Side-chain changes in a nanobody against a PHD-type domain-containing protein

The target was a PHD-type domain-containing protein from Heterotrichida, possibly just one domain of it.

Target sequence: MTSKSACVAKKSSGTSIVEYKNLRLNDETFSVGDVVVIKEYNDDSCYGTLVRIWKDKEKADPLARVRWFYKPTDVFGVDYDFISQAELFDSDHEQDIWVVCLYSKAKVLPFEEYHALDEADDDIFFTRAKYFHKENIIRPGFEEWKRACVCNSIINPDSLYVSCDQCSELYHPECIGFVENENEPWLCSKCMKEC

Starting nanobody: QVQLQESGGGLVQAGGSLRLSCAASGSITRAYAIGWYRQAPGKLRELVAAIAGNGYTLYADSVKGRFTISRDNAKNTVYLQMNSLKAEDTAVYYCNAQKFGPRDSSEYWGQGTQVTVSS

Modelled complex:
Amino acid sequence: MTSKSACVAKKSSGTSIVEYKNLRLNDETFSVGDVVVIKEYNDDSCYGTLVRIWKDKEKADPLARVRWFYKPTDVFGVDYDFISQAELFDSDHEQDIWVVCLYSKAKVLPFEEYHALDEADDDIFFTRAKYFHKENIIRPGFEEWKRACVCNSIINPDSLYVSCDQCSELYHPECIGFVENENEPWLCSKCMKEC
Amino acid sequence: QVQLQESGGGLVQAGGSLRLSCAASGSITRAYAIGWYRQAPGKLRELVAAIAGNGYTLYADSVKGRFTISRDNAKNTVYLQMNSLKAEDTAVYYCNAQKFGPRDSSEYWGQGTQVTVSS
Repeated sequence: MTSKSACVAKKSSGTSIVEYKNLRLNDETFSVGDVVVIKEYNDDSCYGTLVRIWKDKEKADPLARVRWFYKPTDVFGVDYDFISQAELFDSDHEQDIWVVCLYSKAKVLPFEEYHALDEADDDIFFTRAKYFHKENIIRPGFEEWKRACVCNSIINPDSLYVSCDQCSELYHPECIGFVENENEPWLCSKCMKEC
Repeated sequence: QVQLQESGGGLVQAGGSLRLSCAASGSITRAYAIGWYRQAPGKLRELVAAIAGNGYTLYADSVKGRFTISRDNAKNTVYLQMNSLKAEDTAVYYCNAQKFGPRDSSEYWGQGTQVTVSS
């Protein structure tokens, strides 16, 4: 270890396996459940959920089990306009890696929590579907993703929306010819007709 | 596919130095973590040193300060510089490469190179 590691051990019964809840590495503490960043060569990053920190006593090396997030570019051969730059897909793909590969931590939020943020840092991501890598599918599929506006397009959190002050439905300003009127609530056409 | 070939092993007197090389076919240094393991007769195989794709390194406590792992991406080669060698460093040394990431996960082993440290 390039630094001293401190772990809270939790033994597995009946085997040579030792389980840990935490790992301290390079002035960072990693815990099971964290989203971790793994830097590839050339500063590309991979992201995953740290699901297990463990060691086989018959081997000298501790391992981290990571459940990968997939980037949209790893799942699709094309760019979709509704896919956010902060989008990641959870997955069913786990891998054991050396703990030295753990670089730092990131945040991956559920879609609804991410969309509710006022501003998001570059290291905050979200997920709204899980990728099943052997079947090459996502669930839920695009047909079940939340949609908005009169255009009925899938919500892209990177897009600008205006919210109706009565029903809270979202609309693209360009789709409805929105003109801001200071000091007045904005109502969508449906809510205007009900008044 | 990746193939790993170790070289640089041999007989050396205690206090001496050796440099092991692990040459790889393909672009192993771009997306892989590379480690050196050793196994002495009657002992478990142990990780000696590892270098991640980000350049971070890890060393076993028994070799800290004496061994240095490095890589030369242009030559597609990883090195283990072993200084101040001790009799207990005698073992077969294996190179191991682990490709990680959501798209592909693979592990590759070299065939090993013998290091013998005489007193």

Residues are numbered sequentially along each chain, not by an antibody scheme. Every structure here, and every gain, loss or tie, is a computational estimate rather than a measurement.

In the starting design, the nanobody's Ala33, Tyr37, Ala50 and Asn96 gathered around target Trp98. CDR2 lay across the target's Val100, Cys101 and Tyr103. In CDR3, Phe100 met a hydrophobic patch that included target Ile97, Pro102 rested against target Trp68 and Tyr70, and Arg103 reached target Asp74. Each variant was built on, and compared with, the best design so far, called the incumbent.

1. In the A52P variant, the predicted bond with the target was stronger than in the starting design. Like alanine, this CDR2 proline touched target Val100 and Cys101. Nearby, binder Asn54 gained hydrogen bonds to their backbone, although binder Tyr37 lost target Asp61. Proline restricts backbone motion and may have steadied the loop. The change was kept.

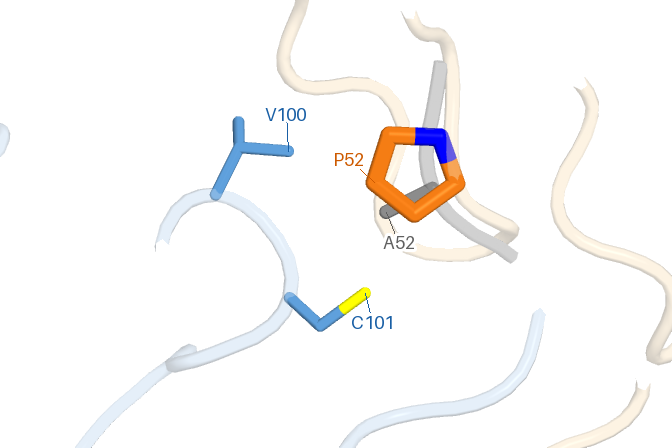
A52P beside target Val100 and Cys101, with the old side chain gray, the new one orange and target residues blue. Here and below, any dashes link polar atoms that lie close in one sampled model; the text goes by what most predictions agree on, which may be fewer bonds.

2. Predicted affinity for the N54S variant went down. The CDR2 serine touched target Lys39 and Tyr103 but lacked asparagine's hydrogen bonds to the backbone of target Val100 and Cys101. It was probably too short to replace the amide. Asn54 stayed.

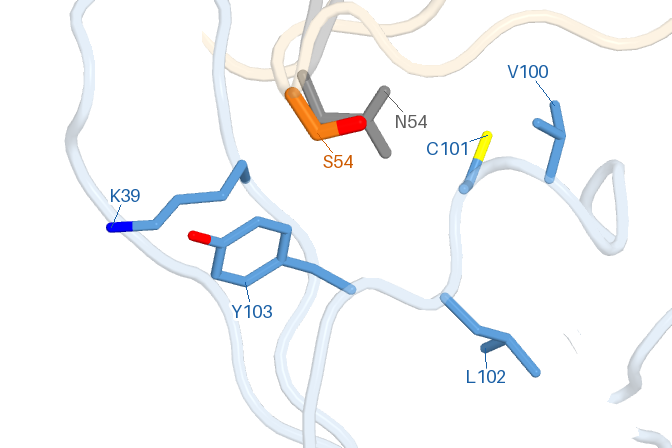
N54S with target Lys39, Val100, Cys101 and Tyr103.

3. As far as modelled binding went, G53V with L58M was beneficial. In CDR2, Gly53 had only grazed target residues 39 to 41, whereas valine settled against target Glu40. Methionine kept leucine's contact with target Val100. Valine may have filled spare room, but neither change was tested alone. Both were carried forward.

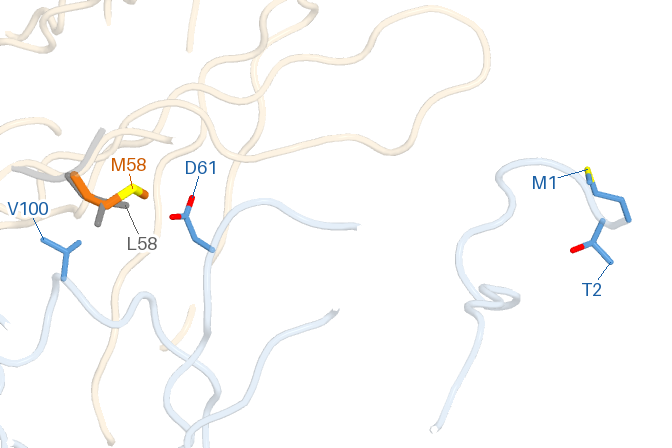
L58M with target Met1, Thr2, Asp61 and Val100.

4. Y56R and S105Q, when placed in the incumbent, favorably shifted predicted binding. In CDR2, Arg56 gave up tyrosine's contact with target Asn26 but stayed against target Tyr103 and hydrogen-bonded to its backbone. In CDR3, Ser105 had scarcely reached target Gln95, while glutamine lay against it and hydrogen-bonded to target His93. Either long polar side chain could have helped, and both were kept.

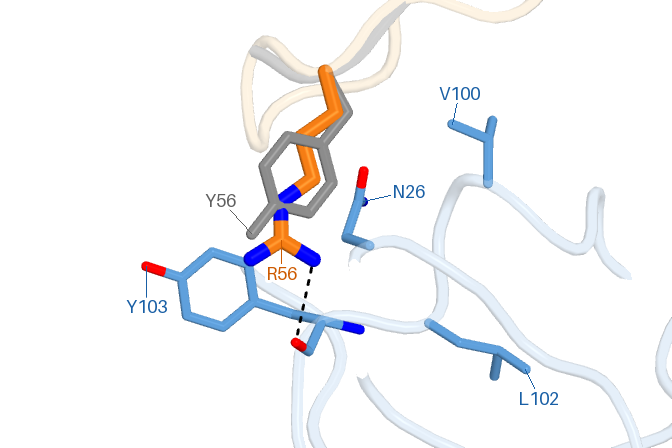
Y56R with target Asn26, Val100, Leu102 and Tyr103.

5. F100Y on the target was a probable wash. This CDR3 ring still touched target Ile97 and Cys101, added target Trp68 and Gln95, and traded packing against target Trp98 for a hydrogen bond to its backbone. Burying a hydroxyl costs bonds to water, which may have offset the gain. The incumbent kept Phe100.

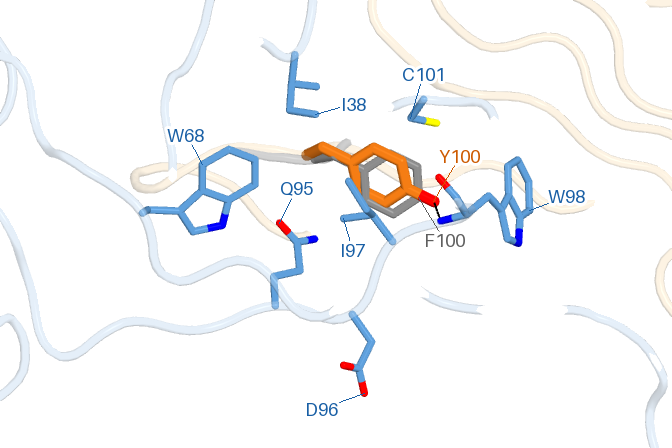
F100Y among target Trp68, Gln95, Ile97, Trp98 and Cys101.

6. With T57I and G101S, the computed bond with the target was stronger than in the incumbent. Thr57 in CDR2 had brushed target Val100, and isoleucine made no lasting contact. Ser101 in CDR3 retained glycine's backbone hydrogen bond to target Gln95. Binder Pro52 lost target Cys101, and binder Gln105 lost its bond to target His93. The contacts did not explain the gain. Both changes were adopted.

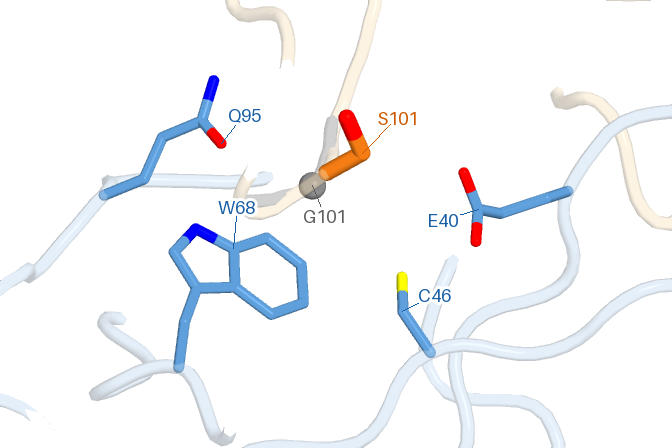
G101S with target Glu40, Cys46, Trp68 and Gln95.

7. Predicted affinity for the variant with F100R and Q105S went down. Arg100 touched target Gln95 and Ile97 but lacked phenylalanine's contacts with target Trp98 and Cys101. Ser105 hardly reached target Gln95, which also lost its hydrogen bonds to the backbone of binder Lys99 and Ser101. A charge in a hydrophobic patch was a plausible cause, though the shorter residue at 105 may have contributed. Neither change was kept.

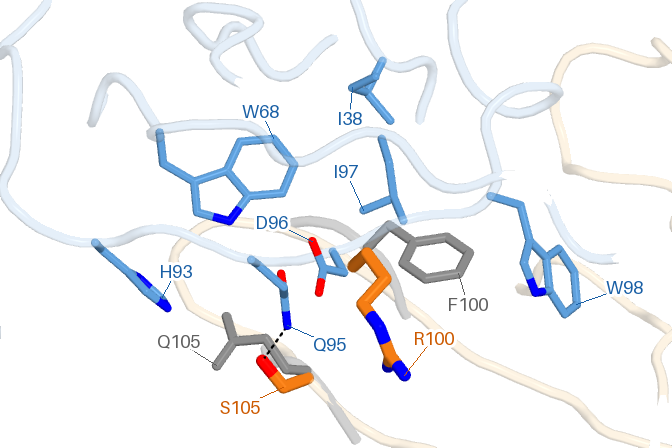
F100R and Q105S with target His93, Gln95, Ile97 and Trp98.

8. For modelled binding, G35L with Y59D was detrimental. Gly35 in CDR1 had only skimmed target Trp98. Leucine pressed against that ring, while binder Ala33 and Tyr37 lost their hold on it, which suggested crowding. Position 59 in CDR2 had no stable target contact as either tyrosine or aspartate. The pair was dropped.

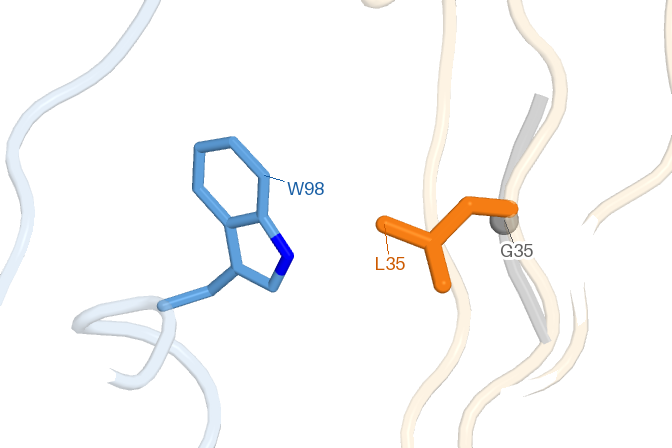
G35L beside target Trp98.

9. V53E and F100T, when placed in the incumbent, unfavorably shifted predicted binding. Glu53 exchanged target Lys39 for Tyr41 and remained beside target Glu40, where like charges might repel. Thr100 retained only target Ile97, probably being too small to fill the ring's space. Binder Asn54 and Ser101 also lost hydrogen bonds, to target Cys101 and Gln95 respectively. The incumbent stood.

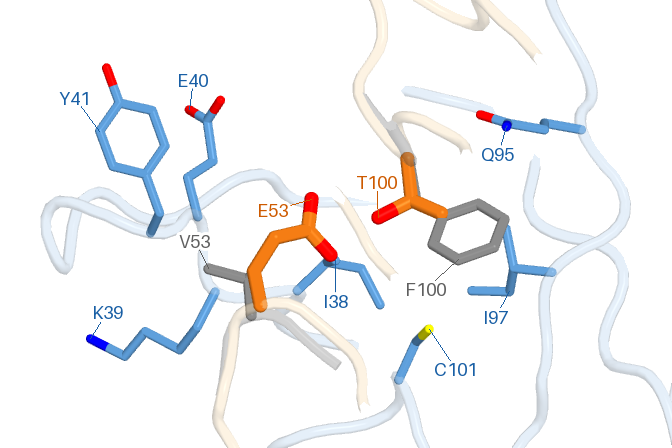
F100T and V53E with target Lys39, Glu40, Tyr41, Ile97 and Cys101.

10. G35V with R56L was a probable impairment of binding, and a large one. Val35 contacted target Trp98, and binder Tyr37 again lost both its packing and its hydrogen bond there. Leucine's side chain cannot donate a hydrogen bond, and Leu56 lost target Tyr103, only brushing target Leu25, Asn26 and Val100. Both losses may have mattered, and the variant was discarded.

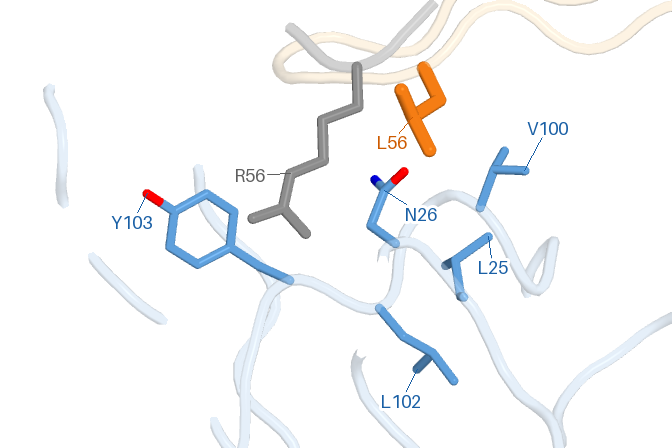
R56L with target Leu25, Asn26, Val100 and Tyr103.

11. In the Y59F variant, the predicted bond with the target was about as strong as in the incumbent. Neither ring held a steady target contact, so the hydroxyl apparently mattered little. Binder Pro52 regained target Cys101 and binder Arg56 bonded to the backbone of target Leu102, without evident benefit. Tyr59 stayed.

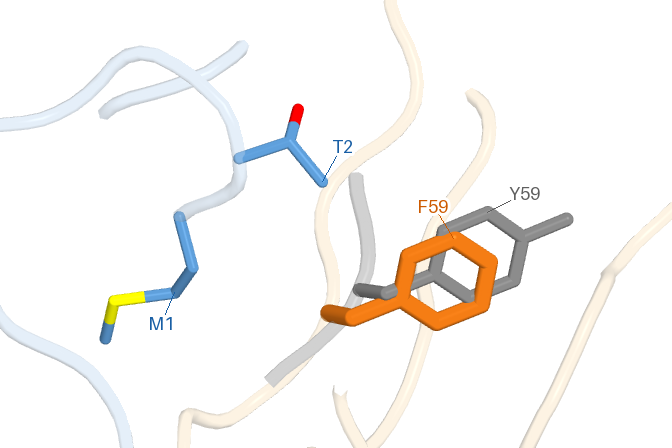
Y59F with target Met1 and Thr2.

12. Predicted affinity for the variant with V53P and P102G fell sharply. Pro53 touched target Glu40 and Tyr41 in place of Lys39 and Glu40. Gly102 hydrogen-bonded through its backbone to target Tyr70 and His93, but proline's packing against target Cys46, Trp68 and Tyr70 vanished. Binder Phe100 lost target Trp98, and binder Ser101 lost target Gln95. A looser CDR3 was a likely contributor, though not isolated. Neither change was kept.

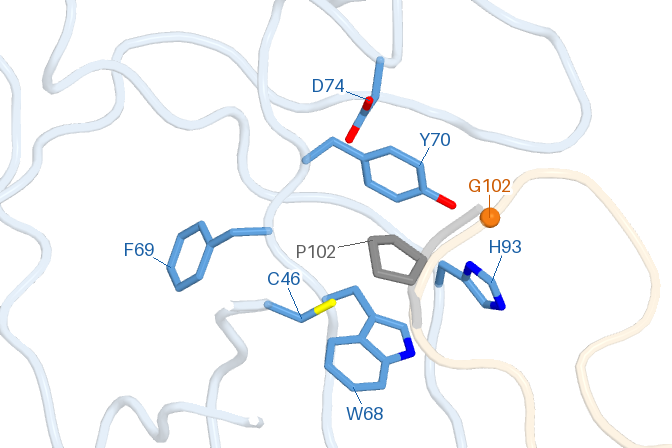
P102G with target Cys46, Trp68, Tyr70 and His93.

13. As far as computed binding went, G35N with Y59R was detrimental. Asn35 touched and hydrogen-bonded to target Trp98, but binder Tyr37 lost its own bond to that residue and binder Ala33 lost contact. Arg59 merely grazed target Asp61. Even a polar side chain at 35 seemed to displace existing partners. The incumbent remained.

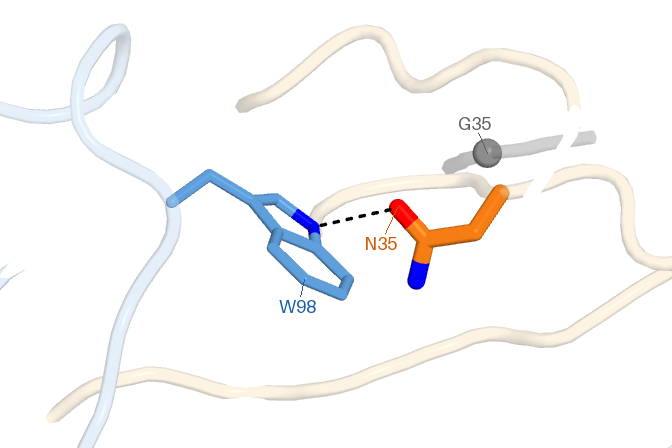
G35N beside target Trp98.

14. G35L and P102F, when placed in the incumbent, shifted predicted binding very unfavorably. The variant could not be placed reliably on the target, so its contacts were unknown. Leucine may have crowded target Trp98, and phenylalanine may have been too bulky for proline's seat against target Cys46, Trp68 and Tyr70. Both changes were dropped.

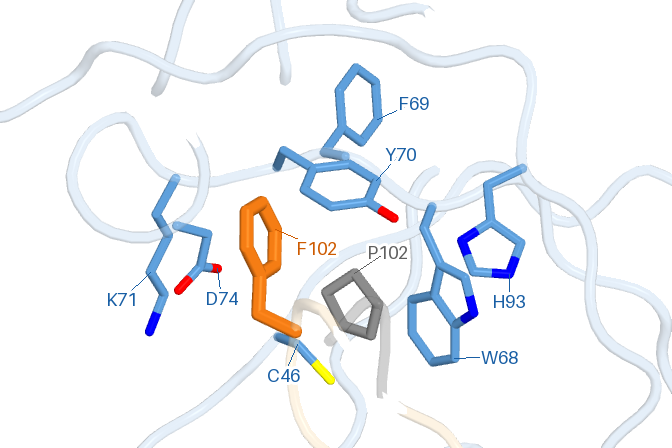
P102F, with the variant laid onto the earlier design's pose, near target Cys46, Trp68 and Tyr70.

15. R103T with Q105Y was a probable impairment, by a wide margin. In CDR3, Thr103 touched target Tyr70 and Asp74 but could not reproduce arginine's salt bridge to Asp74. Tyr105 lay against target Gln95 as glutamine had, yet the backbone of binder Lys99 and Ser101 no longer bonded to that residue. Either the lost charge pair or a displaced loop could have been responsible. The pair was rejected.

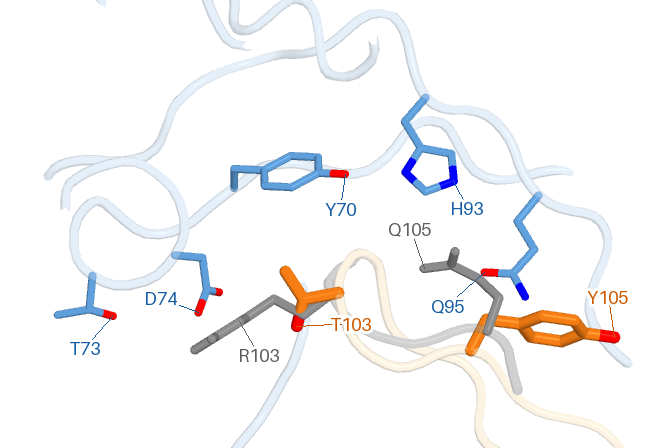
R103T and Q105Y with target Tyr70, Asp74, His93 and Gln95.

16. In the A50R variant, the modelled bond with the target was about as strong as in the incumbent. This CDR2 arginine kept alanine's contact with target Trp98, formed a salt bridge with target Asp61 and hydrogen-bonded to the backbone of target Pro62. However, binder Tyr37 and Leu47 lost Trp98, so gains and losses apparently cancelled. Ala50 stayed.

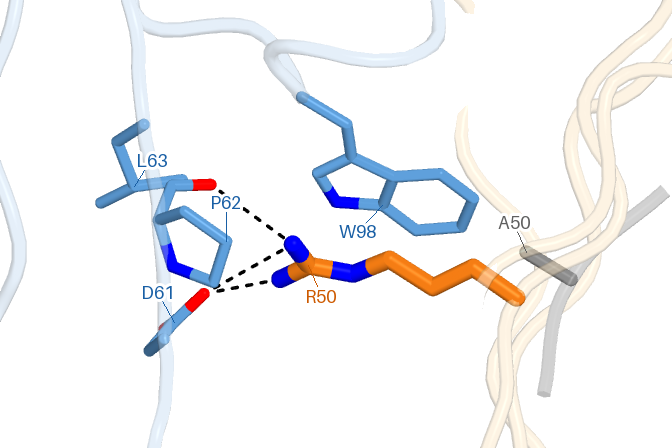
A50R with target Asp61, Pro62, Leu63 and Trp98.

The best design overall was variant 6, carrying A52P, G53V, Y56R, T57I, L58M, G101S and S105Q. It was predicted to bind far better than the starting design, with a confidently modelled interface.

Final nanobody: QVQLQESGGGLVQAGGSLRLSCAASGSITRAYAIGWYRQAPGKLRELVAAIPVNGRIMYADSVKGRFTISRDNAKNTVYLQMNSLKAEDTAVYYCNAQKFSPRDQSEYWGQGTQVTVSS

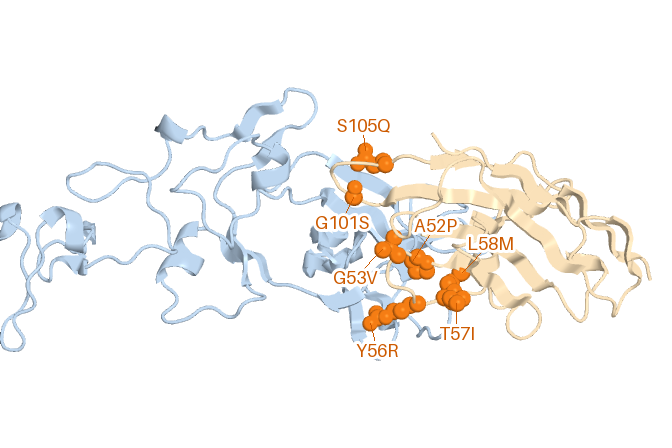
The final complex, with the target pale blue, the binder pale orange and side chains that differ from the start as orange spheres.

Around target Trp98, the predictions favored leaving room for the binder's Ala33, Tyr37 and Leu47. Every variant that replaced Gly35 fared worse, though each carried a second change. In CDR2, they favored proline at 52 and asparagine at 54, whose amide could bond to the backbone of target Val100 and Cys101. They also favored, as parts of pairs, Val53 beside target Lys39 and Glu40, Met58 against target Val100, and Arg56 reaching the backbone of target Tyr103.

In CDR3, the predictions favored an aromatic ring at 100 against target Ile97, compact proline at 102 against target Trp68 and Tyr70, and a positive charge at 103 facing target Asp74. The best design also had glutamine at 105 and kept its backbone hydrogen bonds to target Gln95. The changes to avoid, mostly judged from paired variants, were bulk at 35, a shorter side chain at 54, leucine at 56, a small or charged residue at 100, and the loss of Pro102 or Arg103. New contacts offered little predicted benefit when they displaced established ones.